Reshaping a minibinder against a Phytophthora SF3 helicase domain-containing protein

The target was an SF3 helicase domain-containing protein from Phytophthora, possibly a single domain of it: MALDHNYIGFSNGVYDLSTAKFINATDVPKGIQVRKYINQRFEHTETPLFDKYFSFQFTEEEDREFIYFLIGRCLTVLDDKFDFMLMIHGQGGSGKSLLANLVKFAFGQDQIGLLSNSMQEKFGLSEFATKQIVCCDDMPHNIAKTLPRSDFLSMMTRGSISCPVKGKGSIEVLDWNIPTLINSNHMPNYKDEAGEIVRRLMIVEFGKQVPDDEVDVELEQKIKDQEFATFLHRCLVH

The starting binder had this sequence: RRRLRAVIERYYREIRRRFRGELRHLNRFLYRQYRILLRFADNFDDDDDDPEFFRDYFENFVEILERFVERRRR

Predicted complex (target, then binder):
């Protein structure tokens, strides 16, 4: 799989994730392939909905800047030995899934590898070799029982892995550089084999609960519809 | 044990000292990471490999912070 899927399409042009630059439709080079098409205009806006959401959990501006930086690194596949997995952790009702879903919105559904217990037993990691991001939406308490440890460590350290391909033997992925996003209510068991994984985690903690009478069930969609382009740009310039 | 907590606190203080001029207000994020690591230390009391785990974690965390600081161009 090529490193050329760092473009997001908008109705008025293409956003280049690697340079954080927008290319107007009339200037887009021939042959550009986009990771995802978002049927909206790319425009710089204010982000009051996202800012209110984000500052509820993270009151310090520098903390918010660092989190934008971490997200921006997850949005691109770069050849730079930047080894971490981003974990968004918090209990139900904290709003953590909204942030995770905004990150996923930058990818096409066919580009997201979902890490689950049933998929691991059947096919191993070979299905993830062609993805642009690996997502785990419910990290198991005992992660050592759900993943081959050597393969998961290779994902973290950009090592070579041999991936079984259904009905065909195996392929070797020499430089695994696909970012990983974890959205979980649970902390992994630190002991045993899980310790190798935990030392690579960068954890963003959603520590506050949103009061029930303040929940806006449409907030995620409003942010996606009105503020996503600016959110995306902000992640890539920090 | 107390040794692991002292190791974690030492690295936490080193990060704050090293990046003081660069990262003035990451206090809340750094404090949350520190608290998480303390919970890990409580669960890890039975293993002699504890100091190397935390050293590796902090070295990786320092590298991430260095890239963040470099991006801000301070």
């Amino acid at each position: 799989m090529a490193l050329d899927h760092n473009y997001i399409g908008f109705s008025n042009g293409v956003y280049d994730l690697s340079t954080a630059k927008f290319i107007n439709a009339t200037d887009v080079p021939k042959g550009i392939q986009v990771r995802k098409y978002i049927n909206q205009r790319f425009e710089h806006t204010e982000t009051p909905l996202f800012d209110k959401y984000f500052s509820f959990q993270f009151t310090e501006e520098e903390d918010r800047e660092f989190i934008y930086f971490l997200i921006g690194r997850c949005l691109t596949v770069l050849d730079d030995k930047f080894d971490f997995m981003l974990m968004i952790h918090g209990q139900g009702g904290s709003g953590k899934s909204l942030l995770a879903n905004l990150v996923k919105f930058a990818f096409g559904q066919d580009q997201i590898g979902l890490l689950s217990n049933s998929m691991q037993e059947k096919f191993g990691l070979s299905e993830f070799a062609t993805k642009q991001i690996v997502c785990c939406d419910d990290m198991p308490h005992n992660i050592a029982k759900t993943l081959p440890r050597s393969d998961f460590l290779s994902m973290m350290t950009r090592g070579s892995i041999s991936c079984p391909v259904k009905g065909k033997g195996s392929i070797e992925v020499l430089d695994w550089n696909i970012p990983t996003l974890i959205n979980s209510n649970h902390m992994p068991n630190y002991k045993d084999e899980a310790g190798e994984i935990v030392r690579r985690l960068m954890i963003v903690e959603f520590g506050k609960q949103v009061p029930d009478d303040e929940v806006d069930v449409e907030l995620e969609q409003k942010i996606k519809d009105q503020e996503f382009a600016t959110f995306l740009h902000r992640c890539l310039v920090h | 044990r107390r040794r692991l907590r002292a190791v974690i606190e030492r690295y936490y203080r080193e990060i704050r000292r090293r990046f003081r001029g660069e990262l003035r207000h990451l206090n809340r994020f750094l404090y949350r990471q520190y608290r998480i690591l303390l919970r890990f230390a409580d669960n890890f009391d039975d293993d002699d490999d504890d100091p190397e785990f935390f050293r590796d974690y902090f070295e990786n965390f320092v590298e991430i912070l260095e890239r963040f600081v470099e991006r801000r161009r301070r």

Every structure and every change in binding described here came from computation, not from measurement.

We began with L26V in the binder's second helix, where the leucine lay against the target's E62, D63 and F66. With L26V applied, predicted binding was maintained. Valine kept only a backbone hydrogen bond to E62, so the leucine's side-chain contacts seemed to count for little. The starting design remained our baseline, the best so far and the parent of the next design.

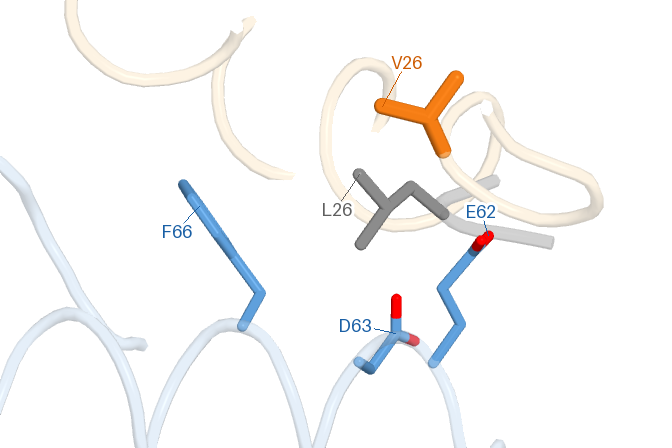
The L26V swap beside the target's E62, D63 and F66, with the old side chain gray, the new one orange and target residues blue. Each close-up shows one of several predicted models, with close polar atoms joined by dashes; only those that persist from model to model count as bonds in the text.

Next came Y57A in the binder's third helix. The tyrosine rested on the target's R199 and hydrogen-bonded to the backbone of L201. For the Y57A variant, the predicted strength of binding grew. Alanine sat against the target's V198 and R199, and the whole binder shifted, bringing its R28 into salt bridges with the target's E62 and D63. Removing the bulky ring probably let the helices settle more favorably. Y57A entered the baseline.

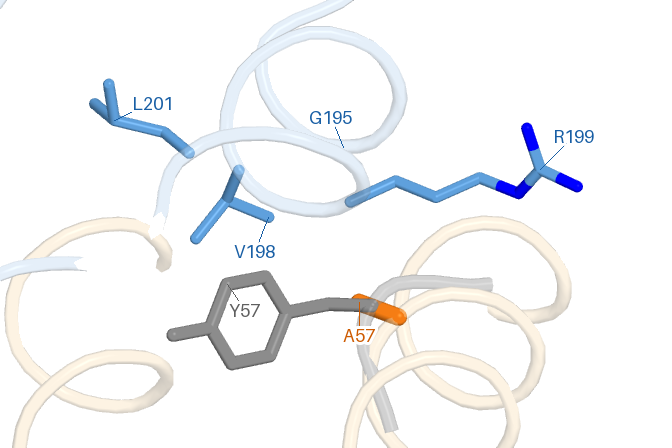
Y57A with the target's G195, V198, R199 and L201.

R71W+R72K changed the end of that helix. Binder R71 touched the target's F69, V237 and H238 and hydrogen-bonded to the backbone there, while binder R72 paired with the target's E65. Modelled binding after R71W+R72K improved. Tryptophan spread across the target's E65, Y68, F69, L236, V237 and H238, and lysine reached E62, E65 and H238. A broad ring plausibly suits that largely nonpolar patch, and a positive charge its acidic edge, though we could not divide the credit. Both swaps were carried forward.

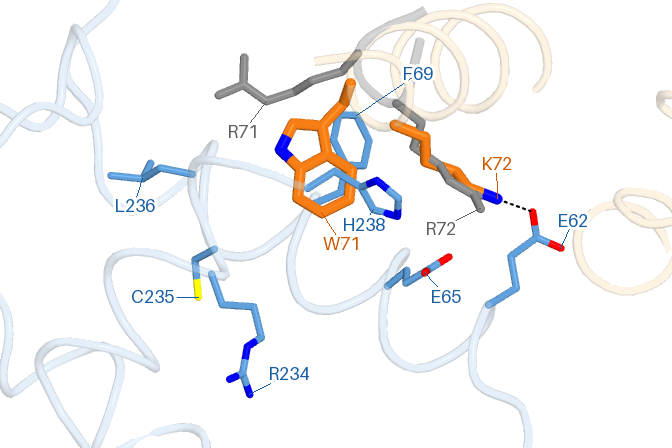
R71W+R72K among the target's E62, E65, F69, L236 and H238.

F61I replaced a third-helix phenylalanine that leaned on the target's F66 and M202. The prediction placed F61I below the baseline. Isoleucine made no lasting contact with the target, and the binder's R32 lost its salt bridge to the target's D63. The shorter, branched side chain apparently could not reach the hydrophobic surface that the ring had covered.

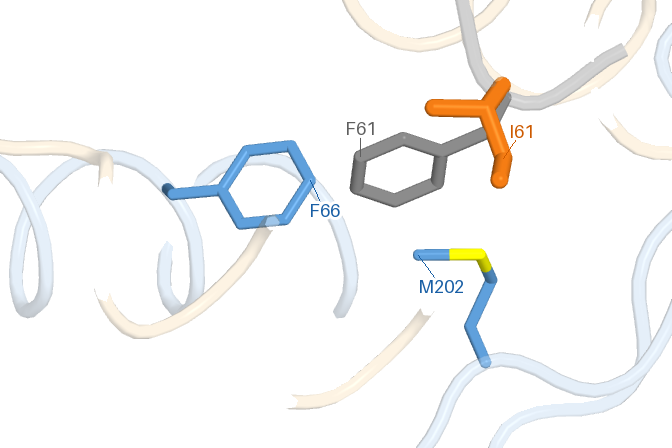
F61I with the target's F66 and M202.

R28D reversed a charge in the binder's second helix, where arginine touched the target's E60 and formed salt bridges with E62 and D63. Predicted engagement of the target by the R28D variant persisted essentially unchanged. Aspartate held no contact, so those salt bridges were evidently dispensable, perhaps because exposed charges are well satisfied by water. We kept the baseline.

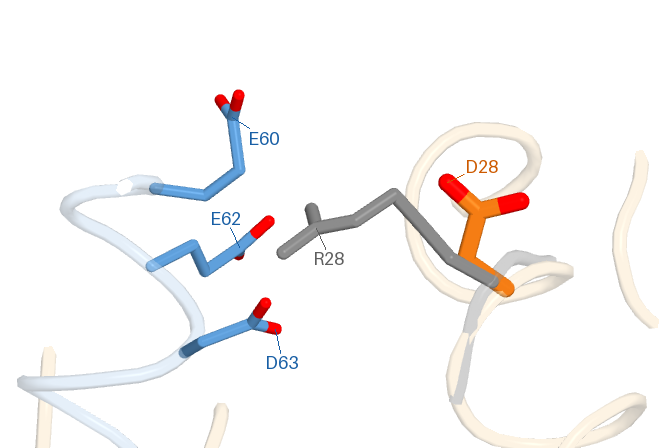
R28D near the target's E60, E62 and D63.

D48S fell in the acidic loop between the binder's second and third helices, at a residue with no regular partner on the target. Predicted affinity for the D48S variant stayed about the same. Serine found no partner either, as we might expect for a position off the interface, and the swap was not kept.

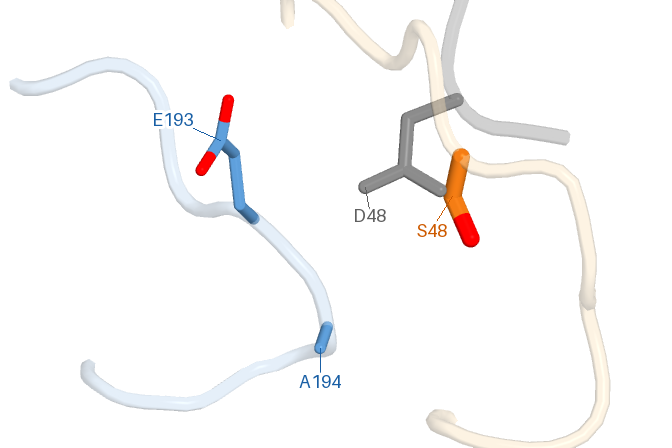
D48S with the target's E193 and A194.

Back in the binder's third helix, F68I replaced a ring nestled among the target's E62, E65, F66 and F69. With F68I applied, predicted binding was sharply reduced. The complex could no longer be modelled with confidence, so there were no new contacts to trust. The likely reading is that the flat ring anchored the binder against the target's phenylalanines in a way isoleucine could not.

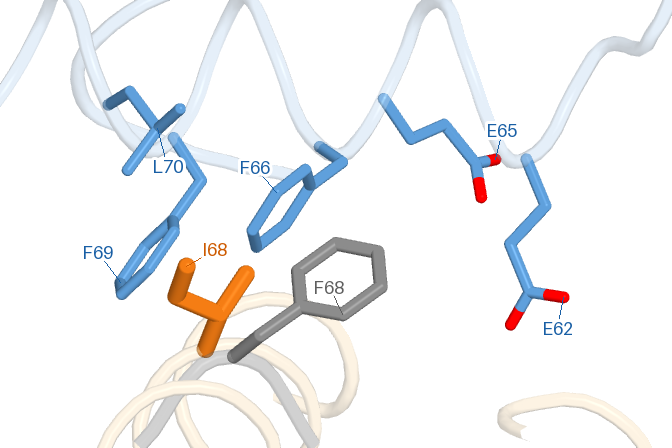
F68I, laid onto the earlier design's pose, with the target's E62, E65, F66, F69 and L70.

F53M changed a phenylalanine early in the same helix, resting on the target's A194 and G195. For the F53M variant, the computed strength of binding held steady. Methionine covered the same residues, which suggests that this shallow spot accepts a sizeable nonpolar group without needing a ring. The baseline kept F53.

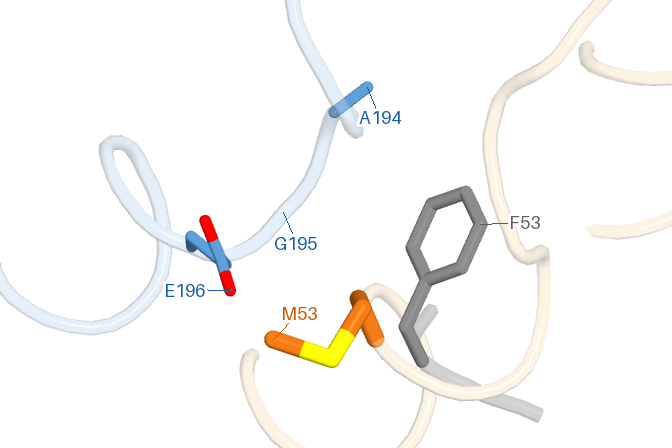
F53M against the target's A194, G195 and E196.

D45N+F68L combined two sites. The binder's loop residue D45 sat near a like charge, the target's E193, while binder F68 lay among the target's E62, E65, F66 and F69. Predicted binding after D45N+F68L deteriorated severely. Asparagine made no stable contact, and leucine met the target's F66, F69, R73 and F82 in a shifted pose, with binder F61 no longer on F66. Neither swap was tested alone, but the earlier isoleucine result made the missing ring the likelier cause.

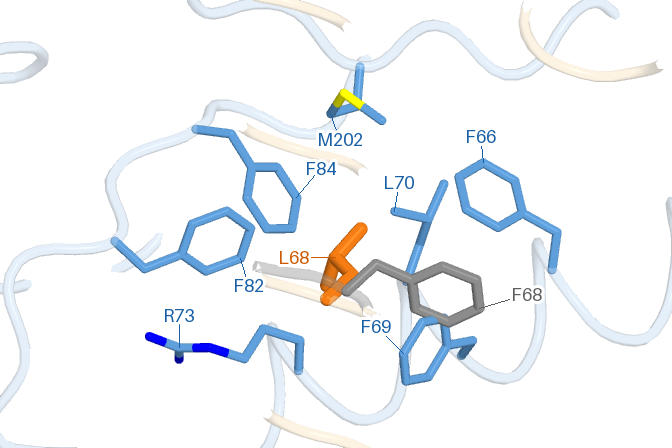
F68L, with the old binder laid onto the new pose, among the target's F66, F69, R73, F82 and M202.

K72N altered the binder lysine that formed salt bridges with the target's E62 and E65 and also contacted H238. The calculation put K72N level with the baseline. Asparagine gave up the salt bridges but stayed against H238 and hydrogen-bonded to it. A positive charge therefore seemed optional here, hinting that tryptophan had mattered more in the earlier double swap. The lysine stayed.

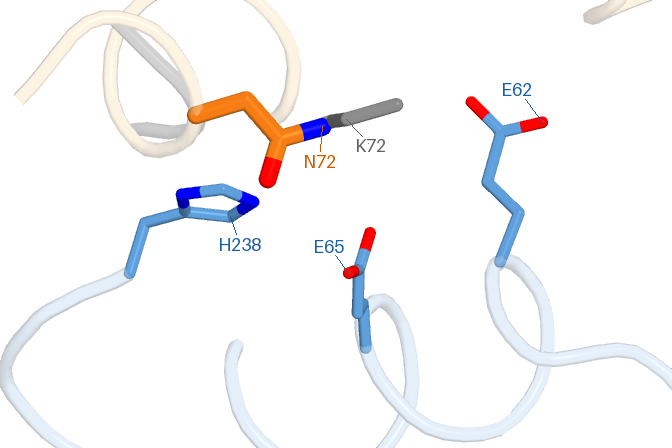
K72N with the target's E62, E65 and H238.

R32Y replaced the second-helix arginine that formed a salt bridge with the target's D63. Modelled engagement of the target by the R32Y variant waned. Tyrosine found nothing to hold, the binder's L23 and R24 came into contact with the target's E62, and binder F61 slipped off the target's F66. Unlike the bridges from R28, this one may have helped to position the helix.

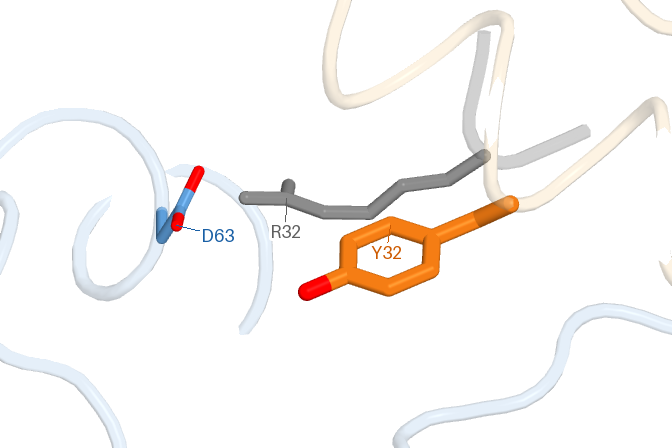
R32Y beside the target's D63.

D48W put a large ring in place of the binder's loop aspartate that had no steady hold on the target. Predicted affinity for the D48W variant hardly moved. Tryptophan did reach the target's G195, but a small contact from a presumably mobile loop seemed to add little. We left it out.

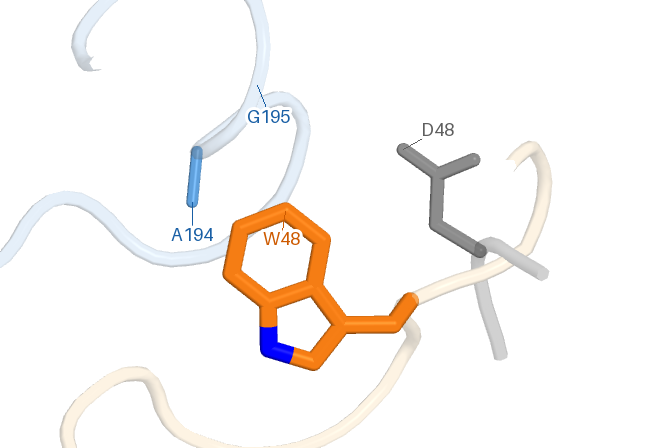
D48W, with the old binder laid onto the new pose, near the target's A194 and G195.

H25G+W71F touched both contacting helices. Binder H25 lay against the target's E62 and hydrogen-bonded to it, and binder W71 covered the patch from the target's E65, Y68 and F69 across to H238. With H25G+W71F applied, binding was predicted to weaken. Glycine offered E62 only a backbone hydrogen bond. Phenylalanine picked up the target's C235 but lost E65 and Y68, and the binder's R32 again parted from the target's D63. The smaller ring, the helix-loosening glycine or both could have been responsible.

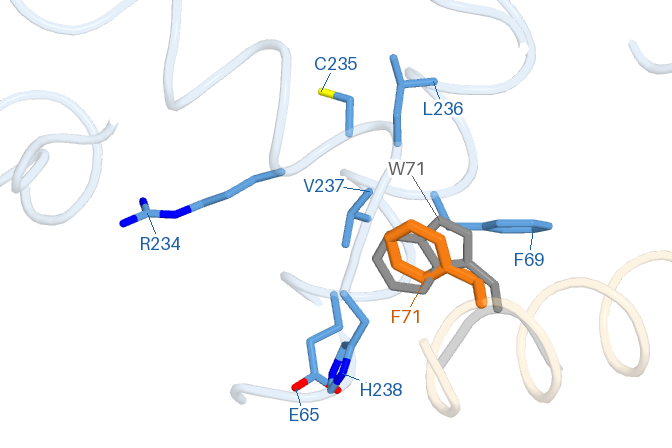
W71F with the target's E65, F69, C235, L236, V237 and H238.

N60Y changed a third-helix asparagine that hydrogen-bonded to the backbone of the target's R199. For the N60Y variant, the expected strength of binding grew. Tyrosine lay along the target's R199 and R200 and hydrogen-bonded to the backbone of D83. Aromatic rings sit well against arginine side chains, and this one was probably long enough to tie both target segments to the binder. N60Y joined the baseline.

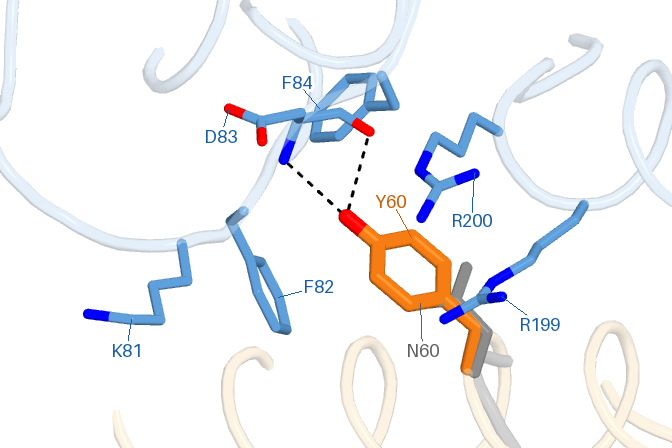
N60Y among the target's F82, D83, F84, R199 and R200.

D45P altered the binder's loop aspartate, which by then only grazed the target's K191. Predicted binding after D45P remained comparable. Proline rested on K191 and binder R39 gained a salt bridge to the target's E205, while binder W71 lost touch with the target's L236. These changes may have offset one another, and the swap was not adopted.

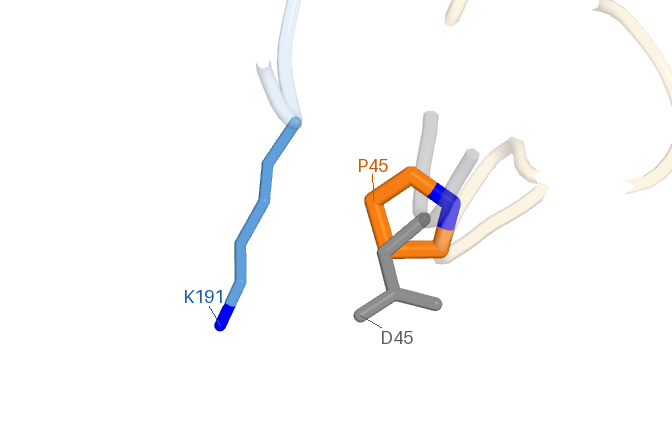
D45P beside the target's K191.

In H25G+F61L, the binder gave up the histidine bonded to the target's E62 and the phenylalanine lying on the target's F66 and M202. The prediction ranked H25G+F61L beneath the baseline. Glycine held E62 only through its backbone, leucine merely brushed M202, and the bridge from binder R32 to target D63 disappeared. The result resembled F61I, consistent with a need for the ring, although glycine may have contributed too.

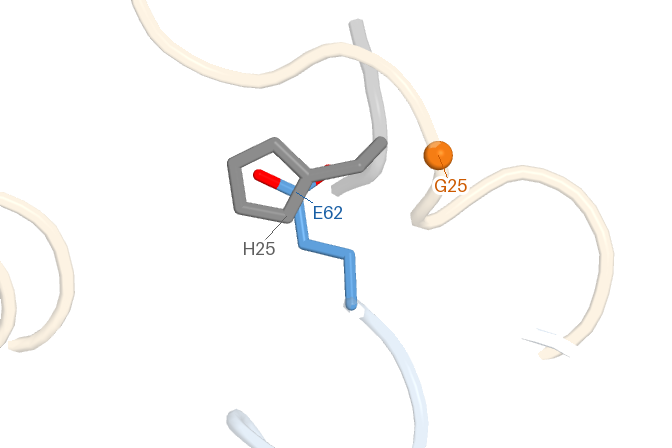
H25G, with the old binder laid onto the new pose, beside the target's E62.

R67A trimmed a third-helix arginine that touched the target's F69 and F82 and formed a salt bridge with D80. Computed engagement of the target by the R67A variant was little changed. Alanine retained only F69, but binder Y60 gained a further hydrogen bond to the target's D83, and binder I64 reached the target's F84. The neighbors may have compensated for the lost bridge. The baseline kept its arginine.

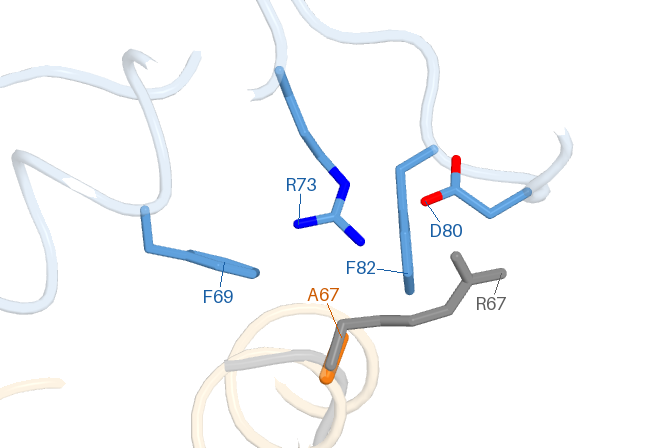
R67A with the target's F69, R73, D80 and F82.

R32F returned to the binder arginine paired with the target's D63. Predicted affinity for the R32F variant fell steeply. Phenylalanine lay against the target's I203 and E205 instead, while binder F40 lost the target's I203 and binder F54 lost the target's A194. As with tyrosine, the salt bridge was gone and the binder's L23 and R24 met the target's E62. This ring may also have disturbed the neighboring hydrophobic contacts, which could explain the larger drop.

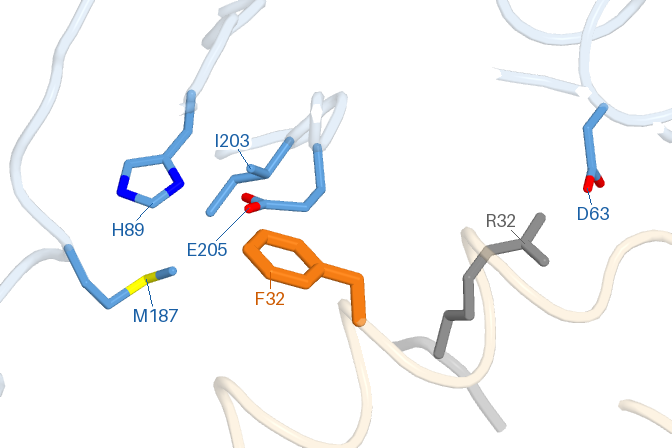
R32F with the target's D63, H89, M187, I203 and E205.

The best design overall carried Y57A+N60Y+R71W+R72K. It was predicted to bind far better than the start, with a confidently modelled interface, and its sequence was: RRRLRAVIERYYREIRRRFRGELRHLNRFLYRQYRILLRFADNFDDDDDDPEFFRDAFEYFVEILERFVEWKRR

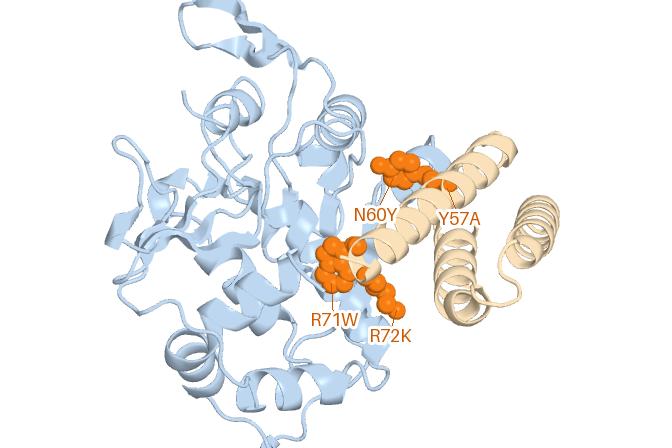
The final complex, with the target pale blue, the binder pale orange and the side chains that differ from the start as orange spheres.

So what did this target want? The predictions favored an aromatic core, with binder F61 and F68 against the target's F66, F69 and M202. Around it they favored a small alanine at binder position 57, tyrosine at 60 along the target's R199 and R200, and arginine at 32 facing the target's D63. Tryptophan at 71 and histidine at 25 also looked worth keeping, though neither was tested in isolation. The binder's F29, I36, F40 and I64 supplied further nonpolar contacts but were never varied.

The predictions argued against aliphatic replacements at binder positions 61 and 68, aromatic rings at 32 and, less certainly, glycine at 25. They tolerated the single swaps tried at 26, 28, 45, 48, 53, 67 and 72. Several salt bridges could go at no apparent cost, so the favored binder was one that fitted the hydrophobic surface closely and kept its arginine on the target's D63.